The target is glutamate racemase from Pseudomonadota.

Target sequence: MLGMQRPTARLLAEAYTHDHIIWLATPASVVADRLFPQARQLGFKGCVHPVACHQWVDCIEQNRVAEIHVMLEDFVARHHDLFSRPNMKILYGCTHYPLLDRLLVKYLKTPCERIDPAITTAEALKLLLAQHDILRSGAKPSVRLLNGVAFQPSAVFA

Starting binder sequence: SFSEEDYEKLDSLIDQFFRVVNDFDARLDASDGGVSSEEIEEYFEAKESLMDKMFEFVEERLA

All structures and binding effects described here are computed predictions, not laboratory measurements.

## Mutant 1

E4->V/F17->Y/L28->V is predicted to bind much worse than the starting design, and yields no reliable complex. In the starting binder's first helix, E4 pairs with target R136 and H132, F17 rests on target A118, I119 and A122, and L28 only grazes the target. Valine cannot keep the polar bonds of E4, and tyrosine brings a hydroxyl to a nonpolar patch, so either could contribute.

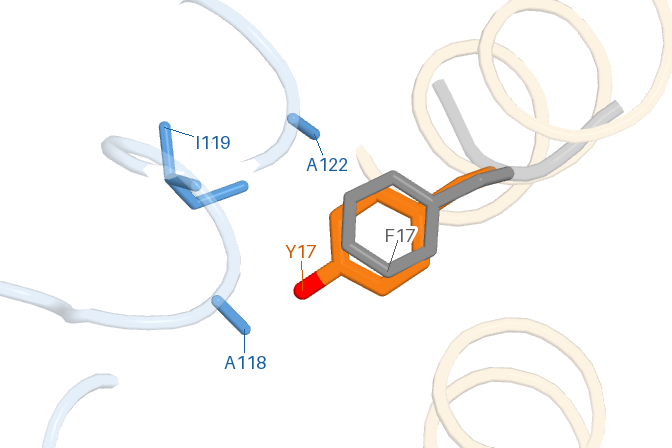
Binder F17->Y, laid onto the earlier pose near target A118, I119 and A122, with the old side chain gray, the new one orange and target residues blue. In every panel, a dashed line is a polar contact in that particular model; the description keeps to bonds found in a majority of the models.

## Mutant 2

F55->Y/E56->Y/V58->N, in the second helix, is predicted to be neutral, so the starting design remains the running best. Y55 keeps the contacts of F55 with target M4, P7 and T121 but loses L125. N58 keeps target L125 but loses F157, and position 56 has no lasting contact either way. This end of the helix seems to tolerate some polarity.

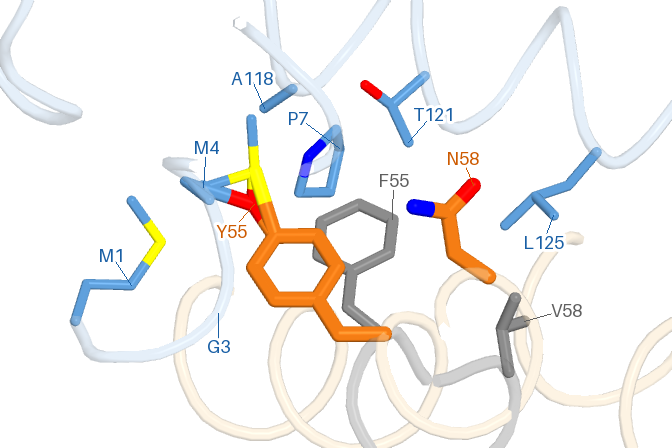
Binder F55->Y/V58->N with target M4, P7, T121 and L125.

## Mutant 3

F17->M/F55->W is predicted to be strongly deleterious. Binder M17 reaches target A118 and A122 but not I119. The larger W55 hydrogen-bonds to target T121 and touches R10, giving up M4 and L125. The binder shifts, gaining salt bridges to target K126, but loses contacts with target I119 and N63 and brings its E41 near the like-charged target E61. The new polar bonds apparently do not repay the disturbed fit.

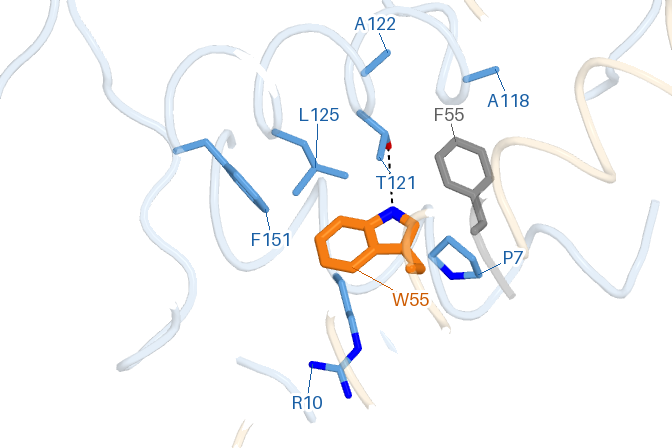
Binder F55->W with target P7, R10, T121 and L125.

## Mutant 4

Much worse binding is predicted for S37->F/E48->R. Both changes remove a hydrogen bond from the binder's second helix: S37 bonds to the backbone of target E61, and E48 to target T95. F37 merely leans on that glutamate, while R48 finds no stable partner. Binder F18 also loses target I119, so the cost may extend beyond the two bonds.

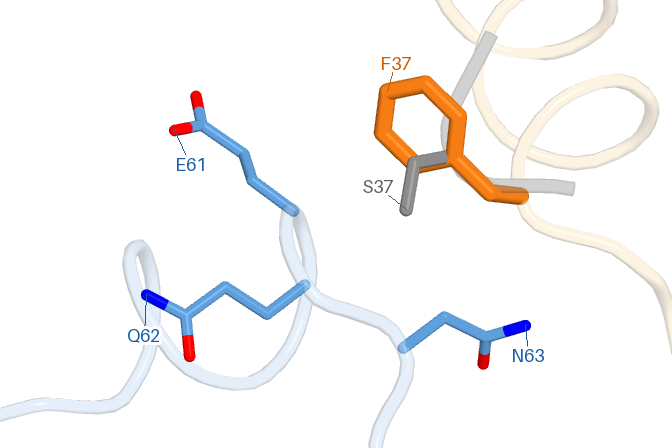
Binder S37->F with target E61, Q62 and N63.

## Mutant 5

F17->D/L62->F is predicted to bind far worse, with no dependable placement on the target. Binder L62 originally touches target F157, and the fate of a ring there is unknown. Aspartate at 17 would put a charge against nonpolar target A118, I119 and A122, a plausible penalty because burying it means stripping away its water.

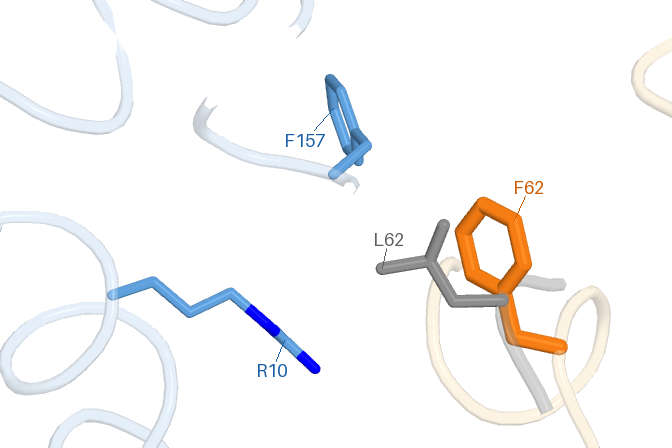
Binder F17->D's companion change L62->F, laid onto the earlier pose near target R10 and F157.

## Mutant 6

For F18->W/F55->Y/V58->L, the prediction is strongly deleterious, and the complex is uncertain. All three changes enlarge interface side chains. Y55 is tolerated in mutant 2, which directs suspicion toward W18, where phenylalanine fits against target I119, A122 and E123, or L58, where valine meets target L125 and F157. Crowding is possible but unproven.

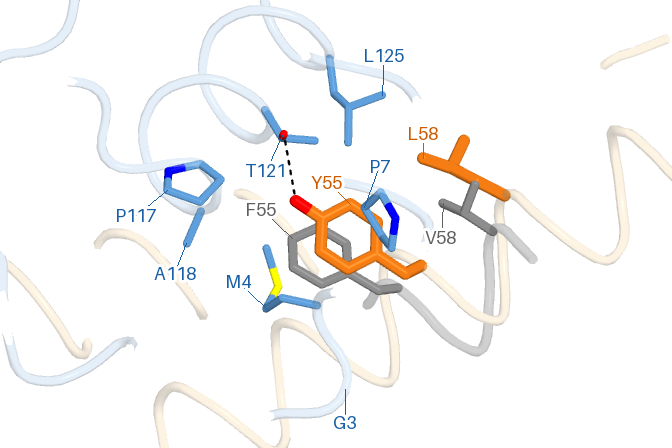
Binder F55->Y/V58->L with target M4, P7, T121 and L125.

## Mutant 7

L28->M/D32->G/F44->L is predicted to bind about as well as the running best, and is not kept. Binder L44 retains target H96 and L99 but loses I60, while neighboring binder Y43 gains a contact with target L99. Position 28 stays marginal, and loop position 32 has no steady partner. An aromatic ring at 44 appears dispensable.

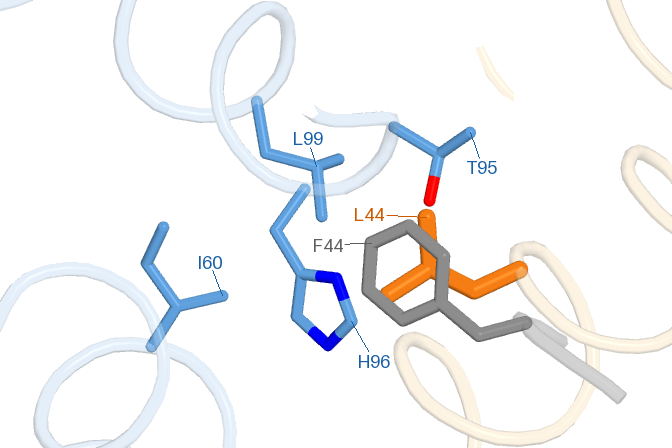
Binder F44->L with target I60, T95, H96 and L99.

## Mutant 8

F17->L/V35->F is predicted to be highly deleterious, leaving no trustworthy binding mode. Leucine preserves the hydrophobic character of position 17 but lacks the broad ring that covers target A118, I119 and A122. Binder V35 bonds to target N63 through its backbone, so a bulky replacement could matter indirectly, by reshaping the loop.

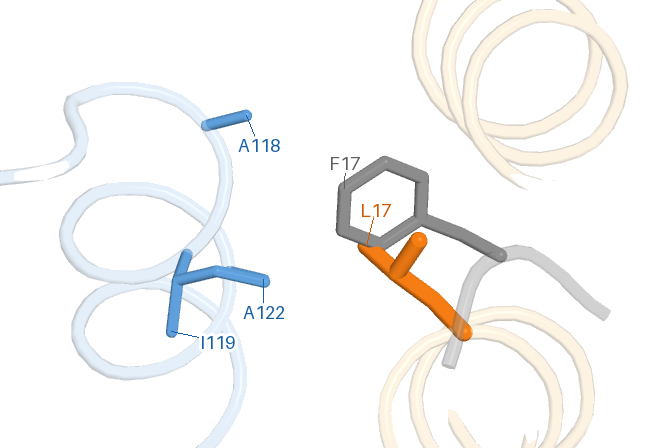
Binder F17->L with target A118, I119 and A122.

## Mutant 9

F17->A/E48->K/F55->Y is predicted to bind much worse, and its position on the target cannot be assigned with confidence. Alanine removes most of the side chain facing target I119, and lysine reverses the charge of the residue that bonds to target T95. Given the tolerance for Y55 in mutant 2, these two are the likelier causes.

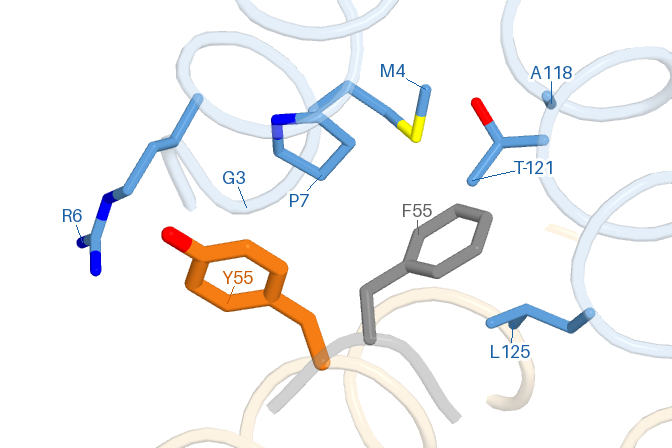
Binder F55->Y, laid onto the earlier pose near target M4, P7, T121 and L125.

## Mutant 10

V35->H/I40->T is predicted to be deleterious, though less severely. H35 keeps the backbone hydrogen bond to target N63, but the smaller, polar T40 loses isoleucine's contact with that residue and only brushes target L99. Farther along, binder F55 and V58 both lose target L125, suggesting that changes near the loop affect the seating of the whole second helix.

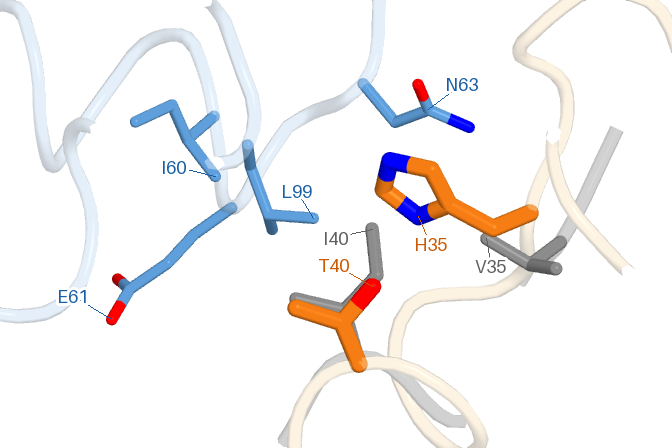
Binder V35->H/I40->T with target I60, E61, N63 and L99.

## Mutant 11

D25->P/E41->H/F55->L is predicted to be beneficial and becomes the running best. P25 exchanges a salt bridge with target R102 for nonpolar contact with target L99. H41 lightly touches target E61 and removes a negative charge from its vicinity. L55 keeps only target P7, while binder M51 gains target T121 and binder K47 bonds to the backbone of target T95, replacing the bond from binder E48. Reduced bulk or charge repulsion may help the helix settle, but no single change can be credited.

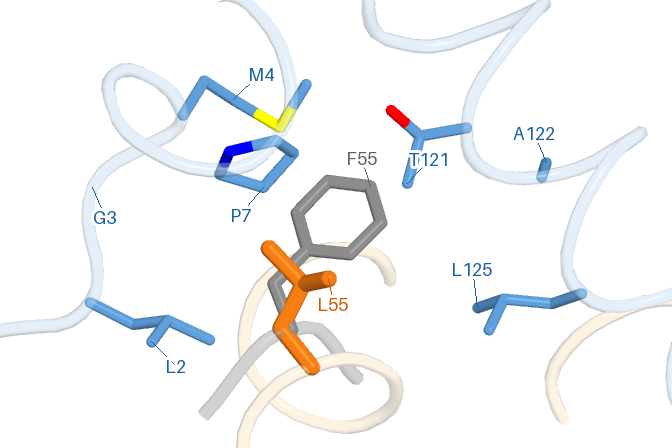
Binder F55->L with target L2, M4, P7, T121 and L125.

## Mutant 12

Against the new running best, F17->L/E48->R/E56->D is predicted to bind worse. Binder L17 scarcely reaches target A118 and A122 and misses I119. R48 moves from target T95 to M1, and position 56 still has no steady contact. Binder D11 and D15 gain salt bridges to target K126, but as in mutant 3, these accompany thinner packing at position 17 and do not rescue the design.

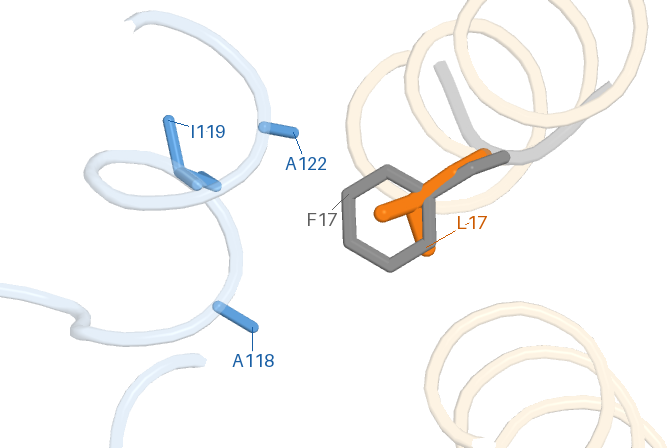
Binder F17->L with target A118, I119 and A122.

## Mutant 13

A neutral effect is predicted for F44->L/K47->R, which is not carried forward. L44 holds target H96 and L99 while releasing I60 and T95. R47 preserves lysine's salt bridge to target D116 without its backbone bond to target T95. Either positive side chain seems able to serve here.

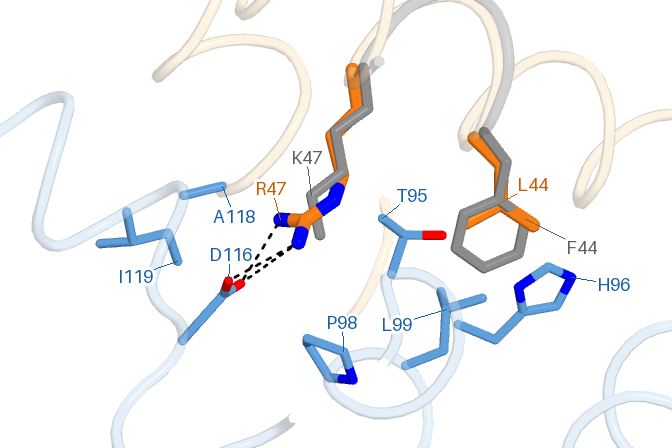
Binder F44->L/K47->R with target T95, H96, L99 and D116.

## Mutant 14

S37->L/F44->H is also predicted to be neutral, leaving the running best unchanged. H44 keeps target H96 and L99, as leucine does. L37 trades the hydrogen bond to target E61 for side-chain contact, and binder E48 takes over from K47 in bonding to target T95. The serine's bond is therefore not essential in this background, and its loss alone may not explain mutant 4.

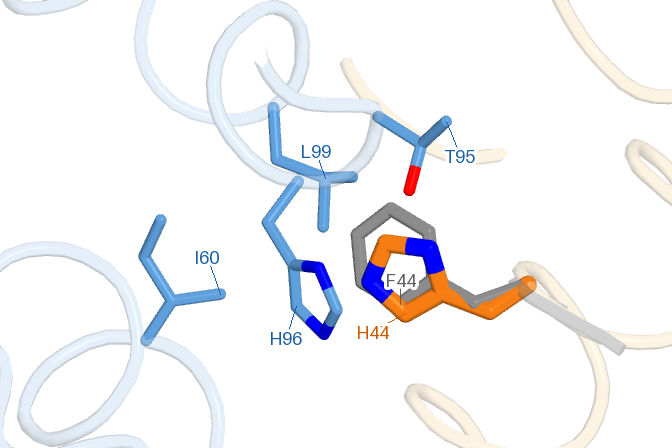
Binder F44->H with target I60, T95, H96 and L99.

## Mutant 15

L10->V/F18->K is predicted to bind far worse. Binder V10 still touches target L129. K18, however, loses the contacts of F18 with target I119 and A122, keeping only E123, and places a positive charge near target K126. Binder D11 and I14 also lose target L129. Lost packing and repulsion at 18 offer a reasonable explanation, although the shorter V10 may contribute.

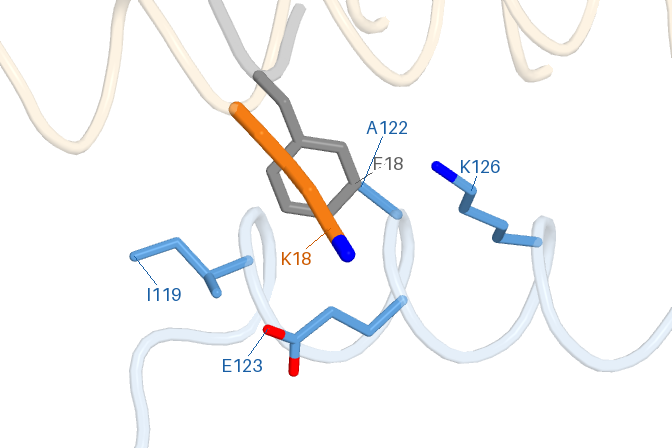
Binder F18->K with target I119, A122, E123 and K126.

## Mutant 16

P25->E/F44->L is predicted to bind better and becomes the running best. E25 loses proline's contact with target L99 and gains no steady partner. L44 again keeps target H96 and L99, and binder E48 replaces K47 in bonding to target T95. These contacts do not explain the gain. Because F44->L appears in two neutral mutants, one possible cause is the removal of proline, which lacks the backbone NH needed for regular helical bonding.

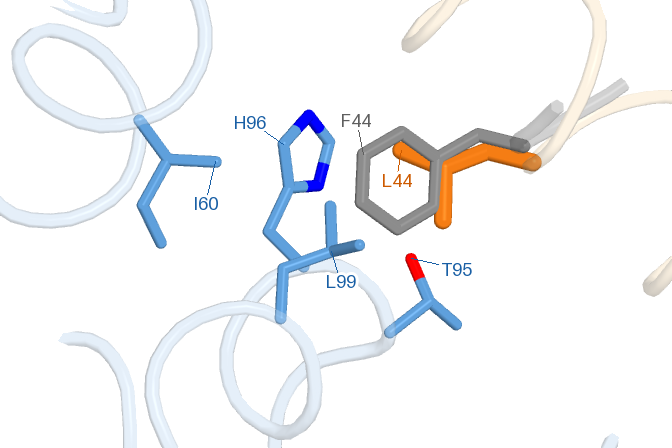
Binder F44->L with target I60, T95, H96 and L99.

## Mutant 17

I14->L/S31->V/A63->N is predicted to be neutral and is not kept. Binder L14 retains target L125, K126 and L129 and adds A122, while binder F18 loses target I119. Binder positions 31 and 63 have no lasting contacts before or after. Either leucine or isoleucine appears to suit position 14.

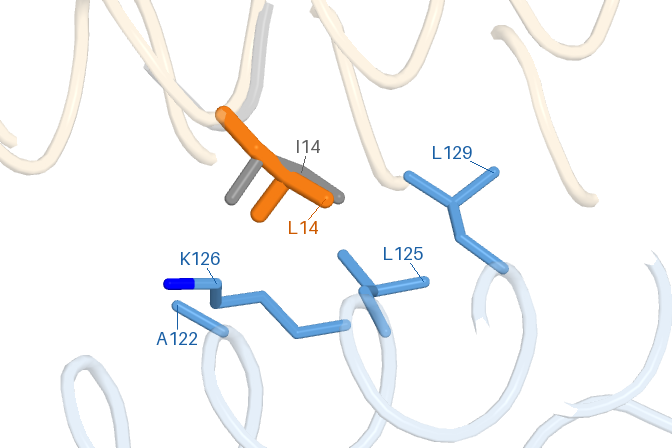
Binder I14->L with target A122, L125, K126 and L129.

## What the predictions favor

The best design overall is mutant 16, which differs from the start by D25->E/E41->H/F44->L/F55->L. It is predicted to bind much better than the start, with a confidently modelled interface.

Final binder sequence: SFSEEDYEKLDSLIDQFFRVVNDFEARLDASDGGVSSEEIHEYLEAKESLMDKMLEFVEERLA

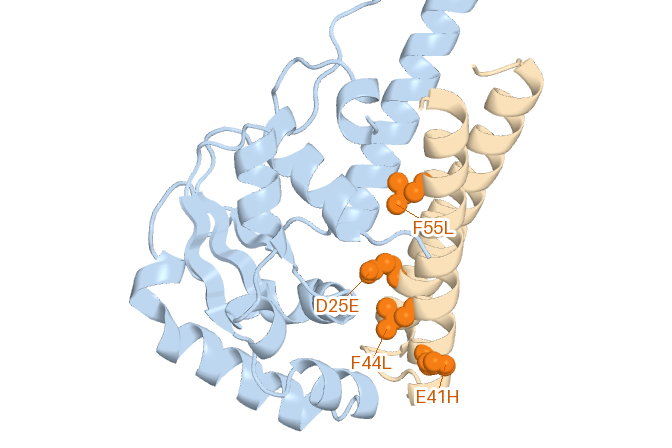
The final complex, with the target pale blue, the binder pale orange and side chains that differ from the start shown as orange spheres.

The predictions favor a hydrophobic face against the target helix running from A118 to L129. Binder F17 and F18 cover target I119 and A122, supported by L10, V21 and isoleucine or leucine at 14. Every mutant that replaces either phenylalanine is predicted to bind worse, although each carries other changes too.

The second helix is more accommodating. Binder M51 and M54 meet the same target helix, and the best design uses leucine at 44, against target H96 and L99, and at 55, against target L2, P7 and F157. Neither position seems to require a ring.

Around this core, the favored design pairs binder D29 with target R102, a positive residue at 47 with target D116, and E48 with target T95, while its loop backbone and I40 meet target N63. The predictions argue against polar or smaller replacements for F17, tryptophan at 18 or 55, positive charge at 18 or 48, and disturbing V35 and I40, all judged from combined changes. Added salt bridges to target K126 do not appear to compensate for lost hydrophobic fit.